User: The target is ribonuclease P protein component 1 from Thermoproteota.

Target sequence: MKYTRRNIYFHELIGLEVEVIDHTDPTLRSVKGLVVDETKNTLRILTPSGEEKVIPKHGSKFLFKLPKTISVEVLGDLIIGRPEERLKRVKRGGRYE

Starting minibinder: SEAEERRALEEAAELALSYFPGYRPERVFFVDPNGNPAPGPGDLILRIYVVLVPPTEAEEEAAQ

Structure prediction before any mutation:
């Protein structure tokens, strides 16, 4: 059976757990928490201590925690761009699924 | 089984692409509790690690 649930369309990153596994700023390495906002060039992460940290995508490597205990390593340079633009592309592609 | 392991890796790659469309999984593999690459889920490891990369220039031309 083909899985046709909404999770085969593209998902927002807000709400995922993320860890900064590498960064040009060593004080940002190993910072982890929940993605609470995303802009073209940054992720905003809410840490367990309650601080919000703004992490530049350039020069970073992120580890996102997806459902089913899957982790995705991606360079922050690869996800530059506005989240709304990605959602518009997903909506068009999802129509074919 | 080995077939189940391969299917789990394929499903992980598909899930990753639903969050990061337009990229390709370069490496998809099981990891042990310490986060190191493992040959399979021999230690009851349910974690799968996916490394995404952009398509190559040749792949972009082929997909035109």
């Amino acid at each position: 059976m083909k899985y046709t649930r909404r999770n085969i369309y593209f998902h927002e990153l807000i709400g995922l757990e993320v860890e900064v596994i590498d960064h040009t700023d060593p004080t940002l390495r190993s910072v982890k928490g929940l993605v609470v906002d995303e802009t073209k060039n940054t992720l905003r992460i809410l840490t367990p201590s309650g601080e919000e940290k703004v992490i530049p995508k350039h020069g970073s490597k992120f580890l996102f925690k997806l459902p089913k205990t899957i982790s995705v390593e991606v360079l922050g340079d690869l996800i530059i761009g506005r989240p709304e633009e990605r959602l518009k592309r997903v909506k068009r592609g999802g129509r074919y699924e | 089984s080995e077939a189940e392991e391969r299917r789990a890796l394929e499903e992980a790659a598909e899930l990753a692409l639903s969050y990061f469309p337009g990229y390709r999984p370069e490496r998809v593999f099981f990891v042990d509790p310490n986060g190191n690459p493992a040959p399979g889920p021999g230690d009851l490891i349910l974690r799968i690690y996916v490394v995404l990369v952009p398509p190559t220039e040749a792949e972009e031309e082929a997909a035109q």

Expert: All structures and binding changes here are computed predictions, not measurements.

User: The first step is Y23L. The binder's loop residue Y23 rests against target L78 and hydrogen-bonds to its backbone. What is the expected effect on binding?

Expert: It is expected to enhance binding greatly, making this variant the parent for further substitutions. L23 loses the hydrogen bond but still touches L78, and binder L52 gains contact with target V74. A smaller hydrophobic side chain may let this patch fit more closely.

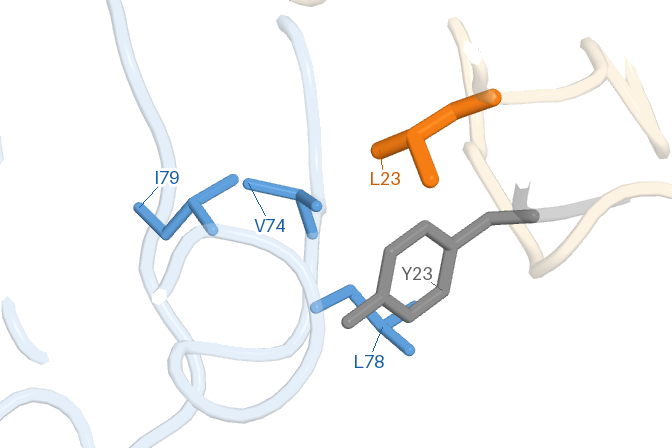
Y23L beside target V74, L78 and I79, with the old side chain gray, the new one orange and target residues blue. In every panel, a dashed line is a polar contact in that particular model; only those that persist from model to model count as bonds in the text.

User: Next come L23F and L46I, both in loops. L23 touches target L78, and the L46 backbone hydrogen-bonds to target T69. Does this variant bind worse than the parent?

Expert: Yes, it is predicted to be far worse. F23 reaches target V74, L78 and I79, while I46 only grazes T69. The ring may crowd the patch, but either substitution could be responsible.

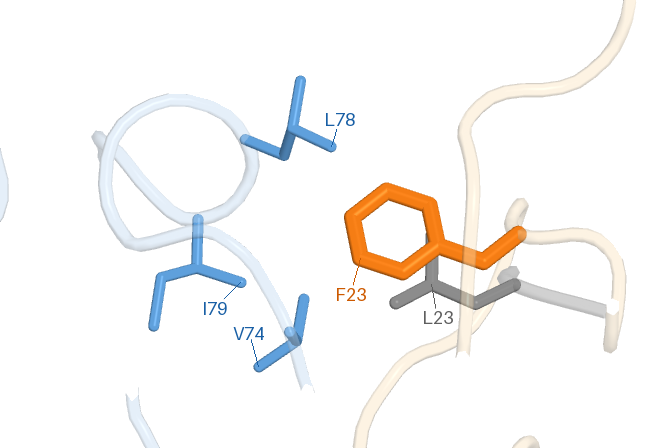
L23F beside target V74, L78 and I79.

User: On the binder's second strand, Y49 touches target L63 and hydrogen-bonds to E73, while V50 pairs with the target backbone at S71 and E73 and touches V72. Are Y49K and V50K together likely to make it stickier?

Expert: No, likely far less sticky, with no reliable binding pose predicted. A charge beside hydrophobic V72 may disrupt the strand pairing, though the two effects cannot be separated.

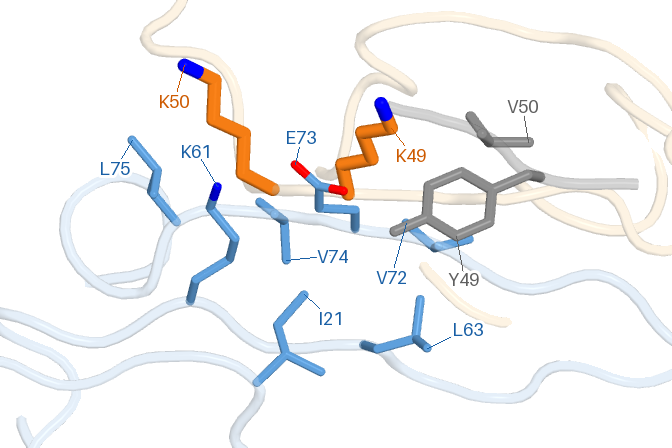
Y49K and V50K overlaid on the parent's pose, near target L63, V72 and E73.

User: L15, in the binder's first helix, leans on target L66 and P67. Would skipping L15E mean missing a better binder?

Expert: No, predicted binding is about the same, so the parent stays. E15 touches target I70 instead, and may be exposed enough to keep its charge in water.

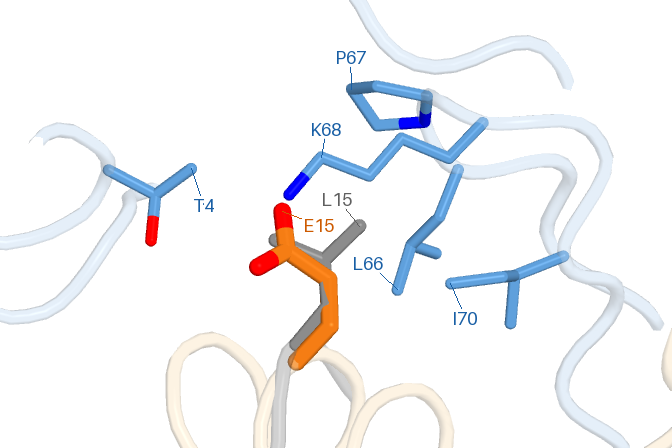
L15E beside target L66, P67 and I70.

User: In the same helix, A16 only brushes target L66 and V72. What should A16I do to binding?

Expert: It is expected to diminish binding sharply. I16 meets target I70 and V72, but binder L15, F20 and V50 lose contact with target L66, V74 and V72, respectively. The branched side chain probably wedges the surfaces apart.

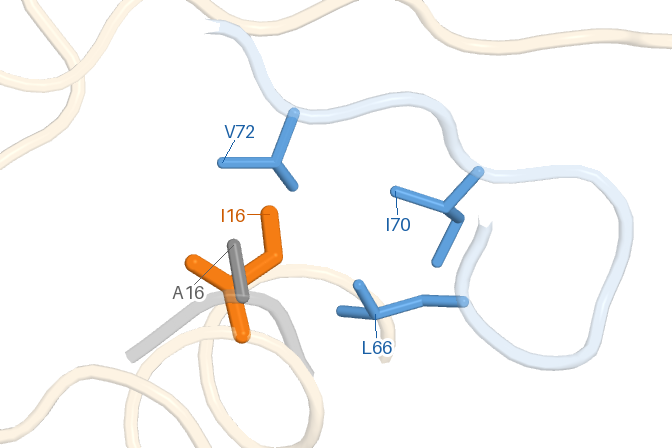
A16I beside target L66, I70 and V72.

User: P54A changes a loop proline lying against target L78. Is it worse than the parent?

Expert: No, it is modelled as equivalent and is not kept. A54 scarcely reaches L78, suggesting that this contact contributes little.

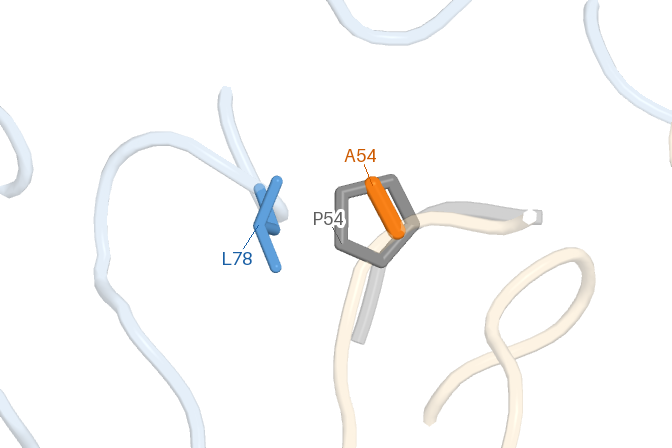
P54A beside target L78.

User: The binder's loop residue F20 nestles among target L13, F64, V72, V74 and I79, and its strand residue I48 pairs with target T69 and S71. Are F20M and I48T together likely to make it stickier?

Expert: No, likely less sticky. Both retain those contacts, and binder L15 and A16 settle against target I70 and V72, respectively. Methionine's flexibility or threonine's polarity might be costly, but the contacts do not explain the decline.

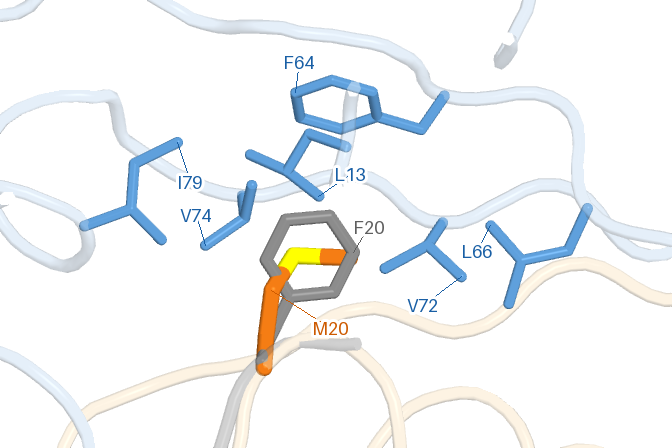
F20M among target L13, F64, V72, V74 and I79.

User: I48V alone changes that residue paired with target T69 and S71. Would I miss a better binder by leaving it out?

Expert: No, it is predicted to bind about the same, so I48 stays. The backbone bonds persist, and binder L15 adds contact with target I70. Valine, also branched and hydrophobic, presumably suits the strand equally well.

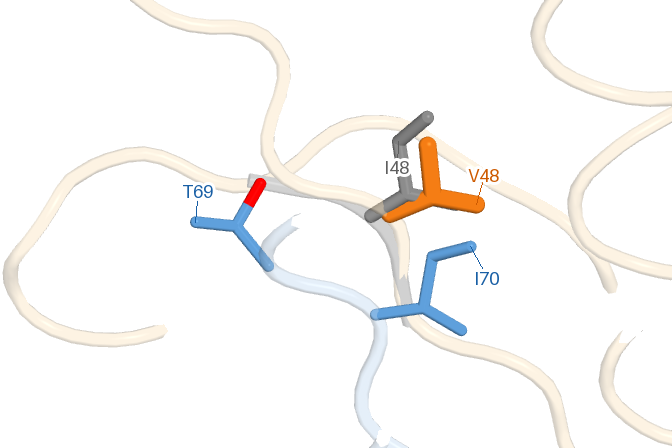
I48V beside target T69 and I70.

User: Further along the binder's strand, L52 touches target V72 and V74 and pairs with E73. What effect is expected from L52K?

Expert: A large loss of binding is expected. K52 holds no stable contact, and the binder shifts: L46 and I48 leave target T69 and bond to S71 and E73, respectively, while binder Y49 loses target L63. The hydrophobic patch probably cannot accommodate a charge.

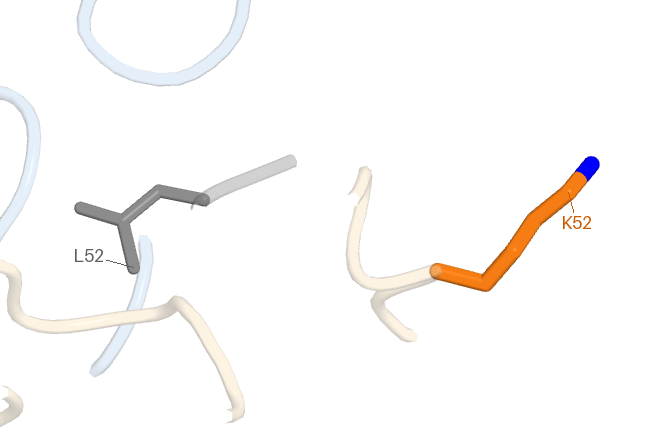
L52K, with the parent overlaid on the variant's pose.

User: This step combines L17I and Y49F. Helix residue L17 has no lasting target contact, while Y49 touches target L63 and hydrogen-bonds to E73. Is the variant worse?

Expert: Yes, it is predicted to be worse. I17 remains out of contact, and F49 touches target L63, S71 and E73 without the hydrogen bond. Losing the hydroxyl may matter, as may isoleucine's poorer fit to a helix.

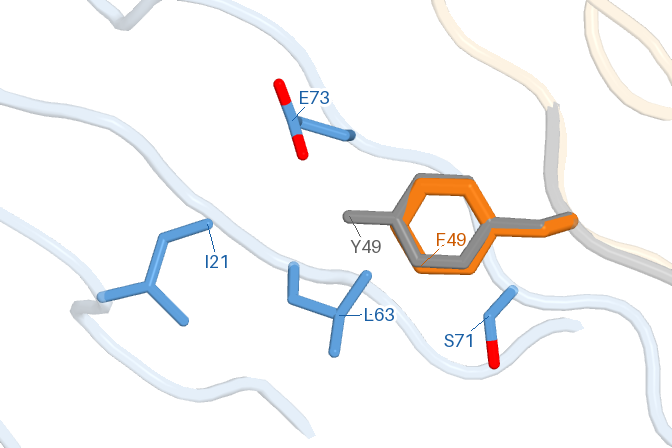
Y49F beside target L63, S71 and E73.

User: Binder L15 touches target L66 and P67, and binder L46 bonds to target T69. Is L15F with L46V likely to be stickier?

Expert: No, likely unchanged, so neither is kept. F15 adds target K68 and I70, and binder R47 engages target K65, T69 and S71. However, V46 only skims T69 and binder V50 loses target V72, so gains and losses may cancel.

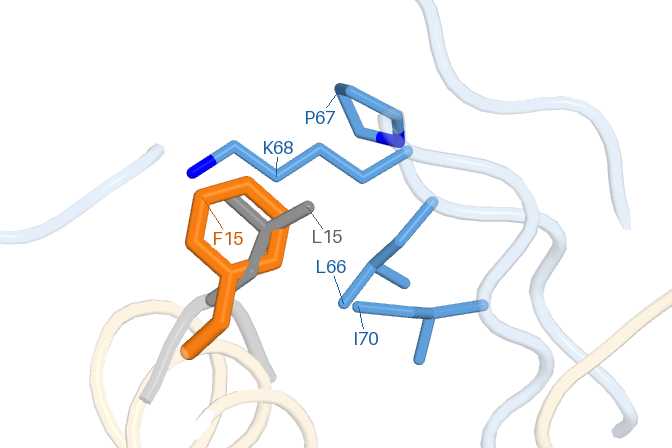
L15F beside target L66, P67, K68 and I70.

User: F20S replaces the ring in the pocket of target L13, F64, V72, V74 and I79. Would omitting it cost me a better binder?

Expert: No, drop it; predicted binding falls steeply. S20 merely grazes I79, and binder Y19 loses target P67, although binder A16 gains target V72. Small, polar serine probably leaves the hydrophobic pocket unfilled.

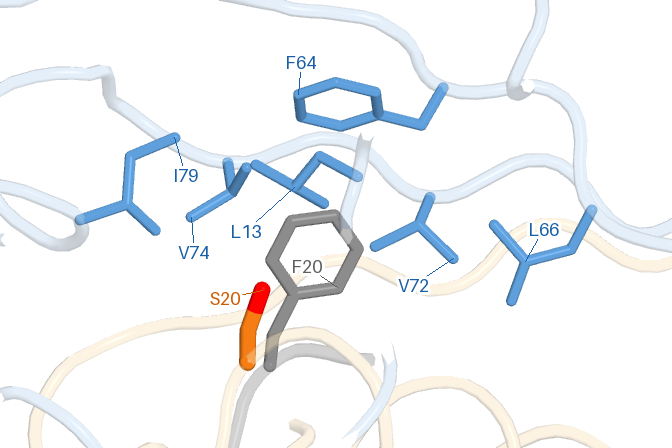
F20S among target L13, F64, V72, V74 and I79.

User: V53, on the binder's strand, makes only glancing contact with target L78. What is the expected effect of V53R?

Expert: It is expected to enhance binding and joins the parent. R53 still hardly touches L78, while binder A16 now rests on target V72. These contacts offer no clear explanation.

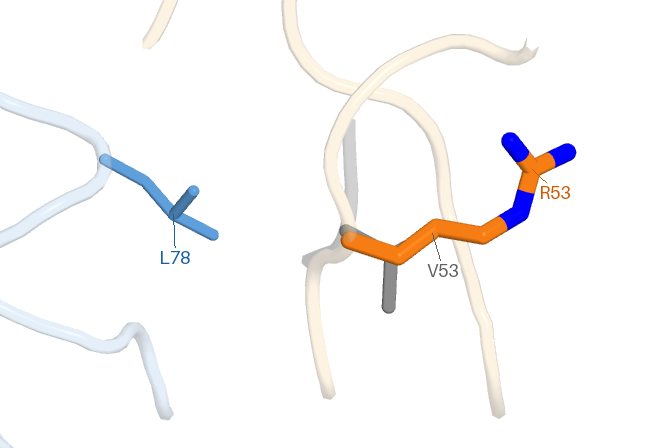
V53R beside target L78.

User: Y49R replaces the tyrosine that touches target L63 and bonds to E73. Is it worse than the new parent?

Expert: No, it is computed to be equivalent, so the parent stands. R49 keeps L63 and hydrogen-bonds to target S71, while binder A16 and V50 lose target V72. One hydrogen bond may compensate for the other.

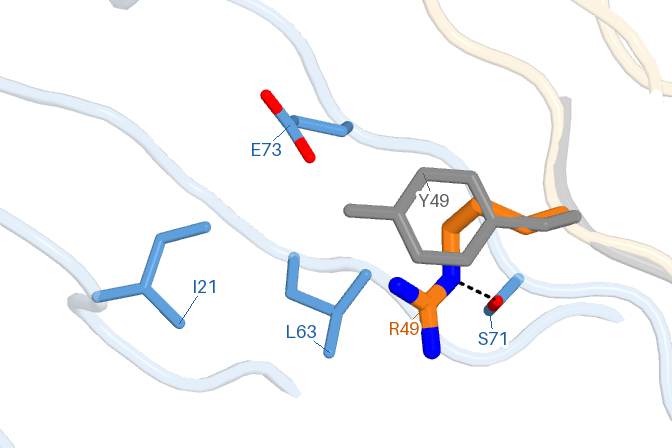
Y49R beside target L63, S71 and E73.

User: Now Y49R comes with L46K, replacing the same tyrosine and the leucine whose backbone bonds to target T69. Is the pair likely to be stickier?

Expert: Yes, likely stickier, and both carry forward. K46 keeps its backbone bond, and the other contacts change as with Y49R alone. Since that was neutral, the lysine appears to supply the gain, possibly in concert with R49, though no new contact explains it.

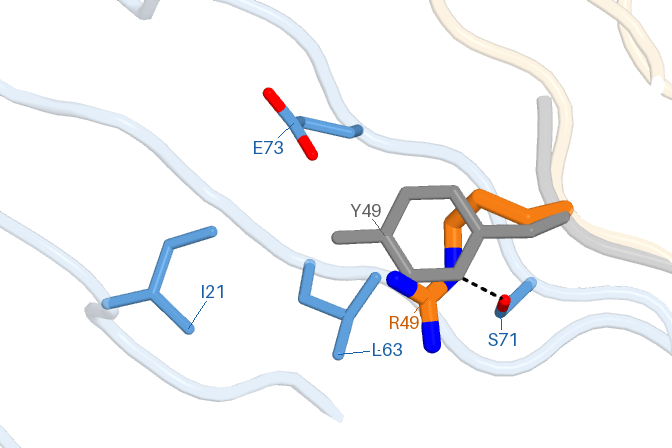
Y49R near target I21, L63, S71 and E73.

User: Binder R53 brushes target L78, and E60, in the binder's second helix, touches target G93. Would skipping R53A with E60K mean missing a better binder?

Expert: No, drop the pair; computed binding is far weaker, and the pose is too uncertain to assign contacts. Removing the helpful arginine could hurt, as could placing lysine near target R95.

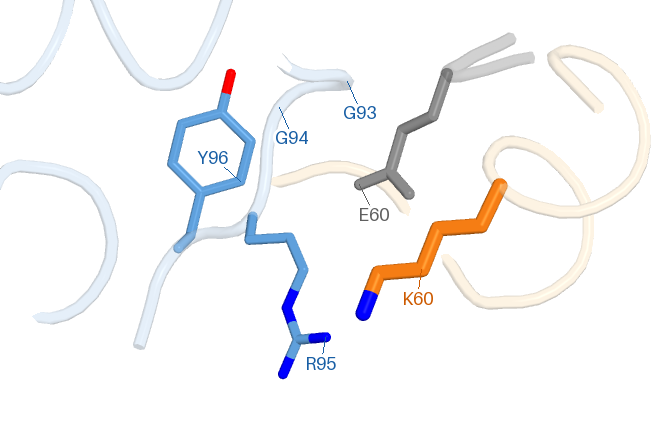
E60K overlaid on the parent's pose, near target G93, R95 and Y96.

User: F20 fills the target's hydrophobic pocket, and the binder's loop residue P55 touches target Y96. What should F20D with P55W do?

Expert: The pair is expected to diminish binding greatly. The binder moves, D20 forms a salt bridge with target R86, and W55 finds no stable partner. As with serine, vacating the pocket is a likely cause, though P55W may contribute.

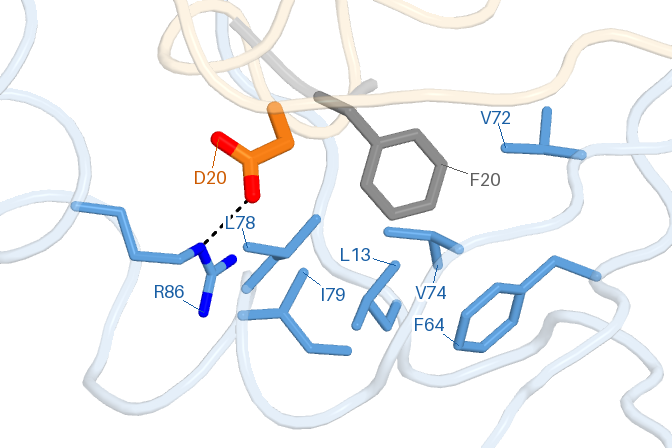
F20D with target L13, F64, V74, I79 and R86.

User: G42V and L44G change two loop residues with no persistent target contact. Is this variant worse than the parent?

Expert: No, it is predicted to be better, and both are kept. Neither new residue engages the target, so contacts do not explain the gain. Relocating the flexible glycine might favor a more suitable loop shape.

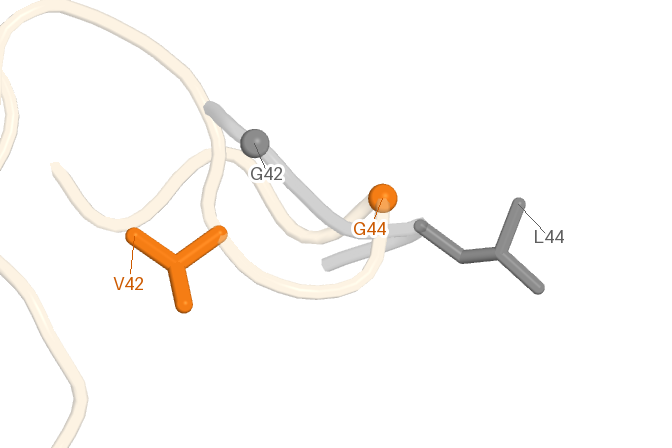
G42V and L44G on the binder.

User: F20L changes the residue surrounded by target L13, F64, V72, V74 and I79. Is it likely to be stickier?

Expert: No, likely unchanged, so F20 stays. L20 retains L13, F64 and V74, while binder A16 picks up target V72. Leucine apparently supplies enough hydrophobic bulk.

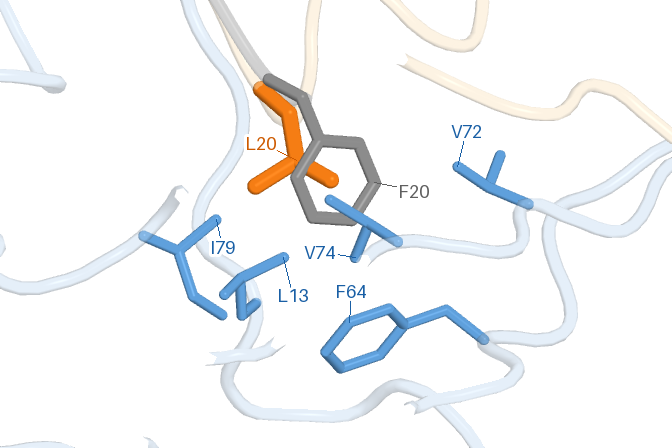
F20L among target L13, F64, V72, V74 and I79.

User: Which design ranks best overall?

Expert: The one carrying Y23L, G42V, L44G, L46K, Y49R and V53R. It is predicted to bind far better than the start, with a confidently modelled interface.

Final sequence: SEAEERRALEEAAELALSYFPGLRPERVFFVDPNGNPAPGPVDGIKRIRVVLRPPTEAEEEAAQ

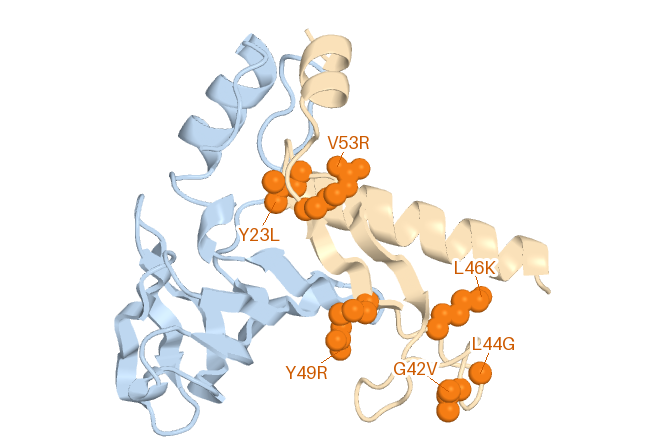
The final complex, with the target pale blue, the binder pale orange and side chains that differ from the start as orange spheres.

User: What does this target want from a binder?

Expert: The predictions favor a strand whose I48, V50 and L52 pair with the target backbone at T69, S71 and E73, alongside a helix whose Y19 covers target H11, L13, L16, L66 and P67. They favor hydrophobic side chains beside that strand: phenylalanine or leucine at binder position 20, leucine at 23 against target L78, and leucine at 52 against target V72 and V74.

Elsewhere on the binder, they favor arginine at 53, lysine at 46 with arginine at 49, and valine at 42 with glycine at 44. Positions 15 and 54 tolerate the changes tried. The predictions argue against bulk at 16, small polar or acidic residues at 20, and lysine at 52 or, less certainly, at 50.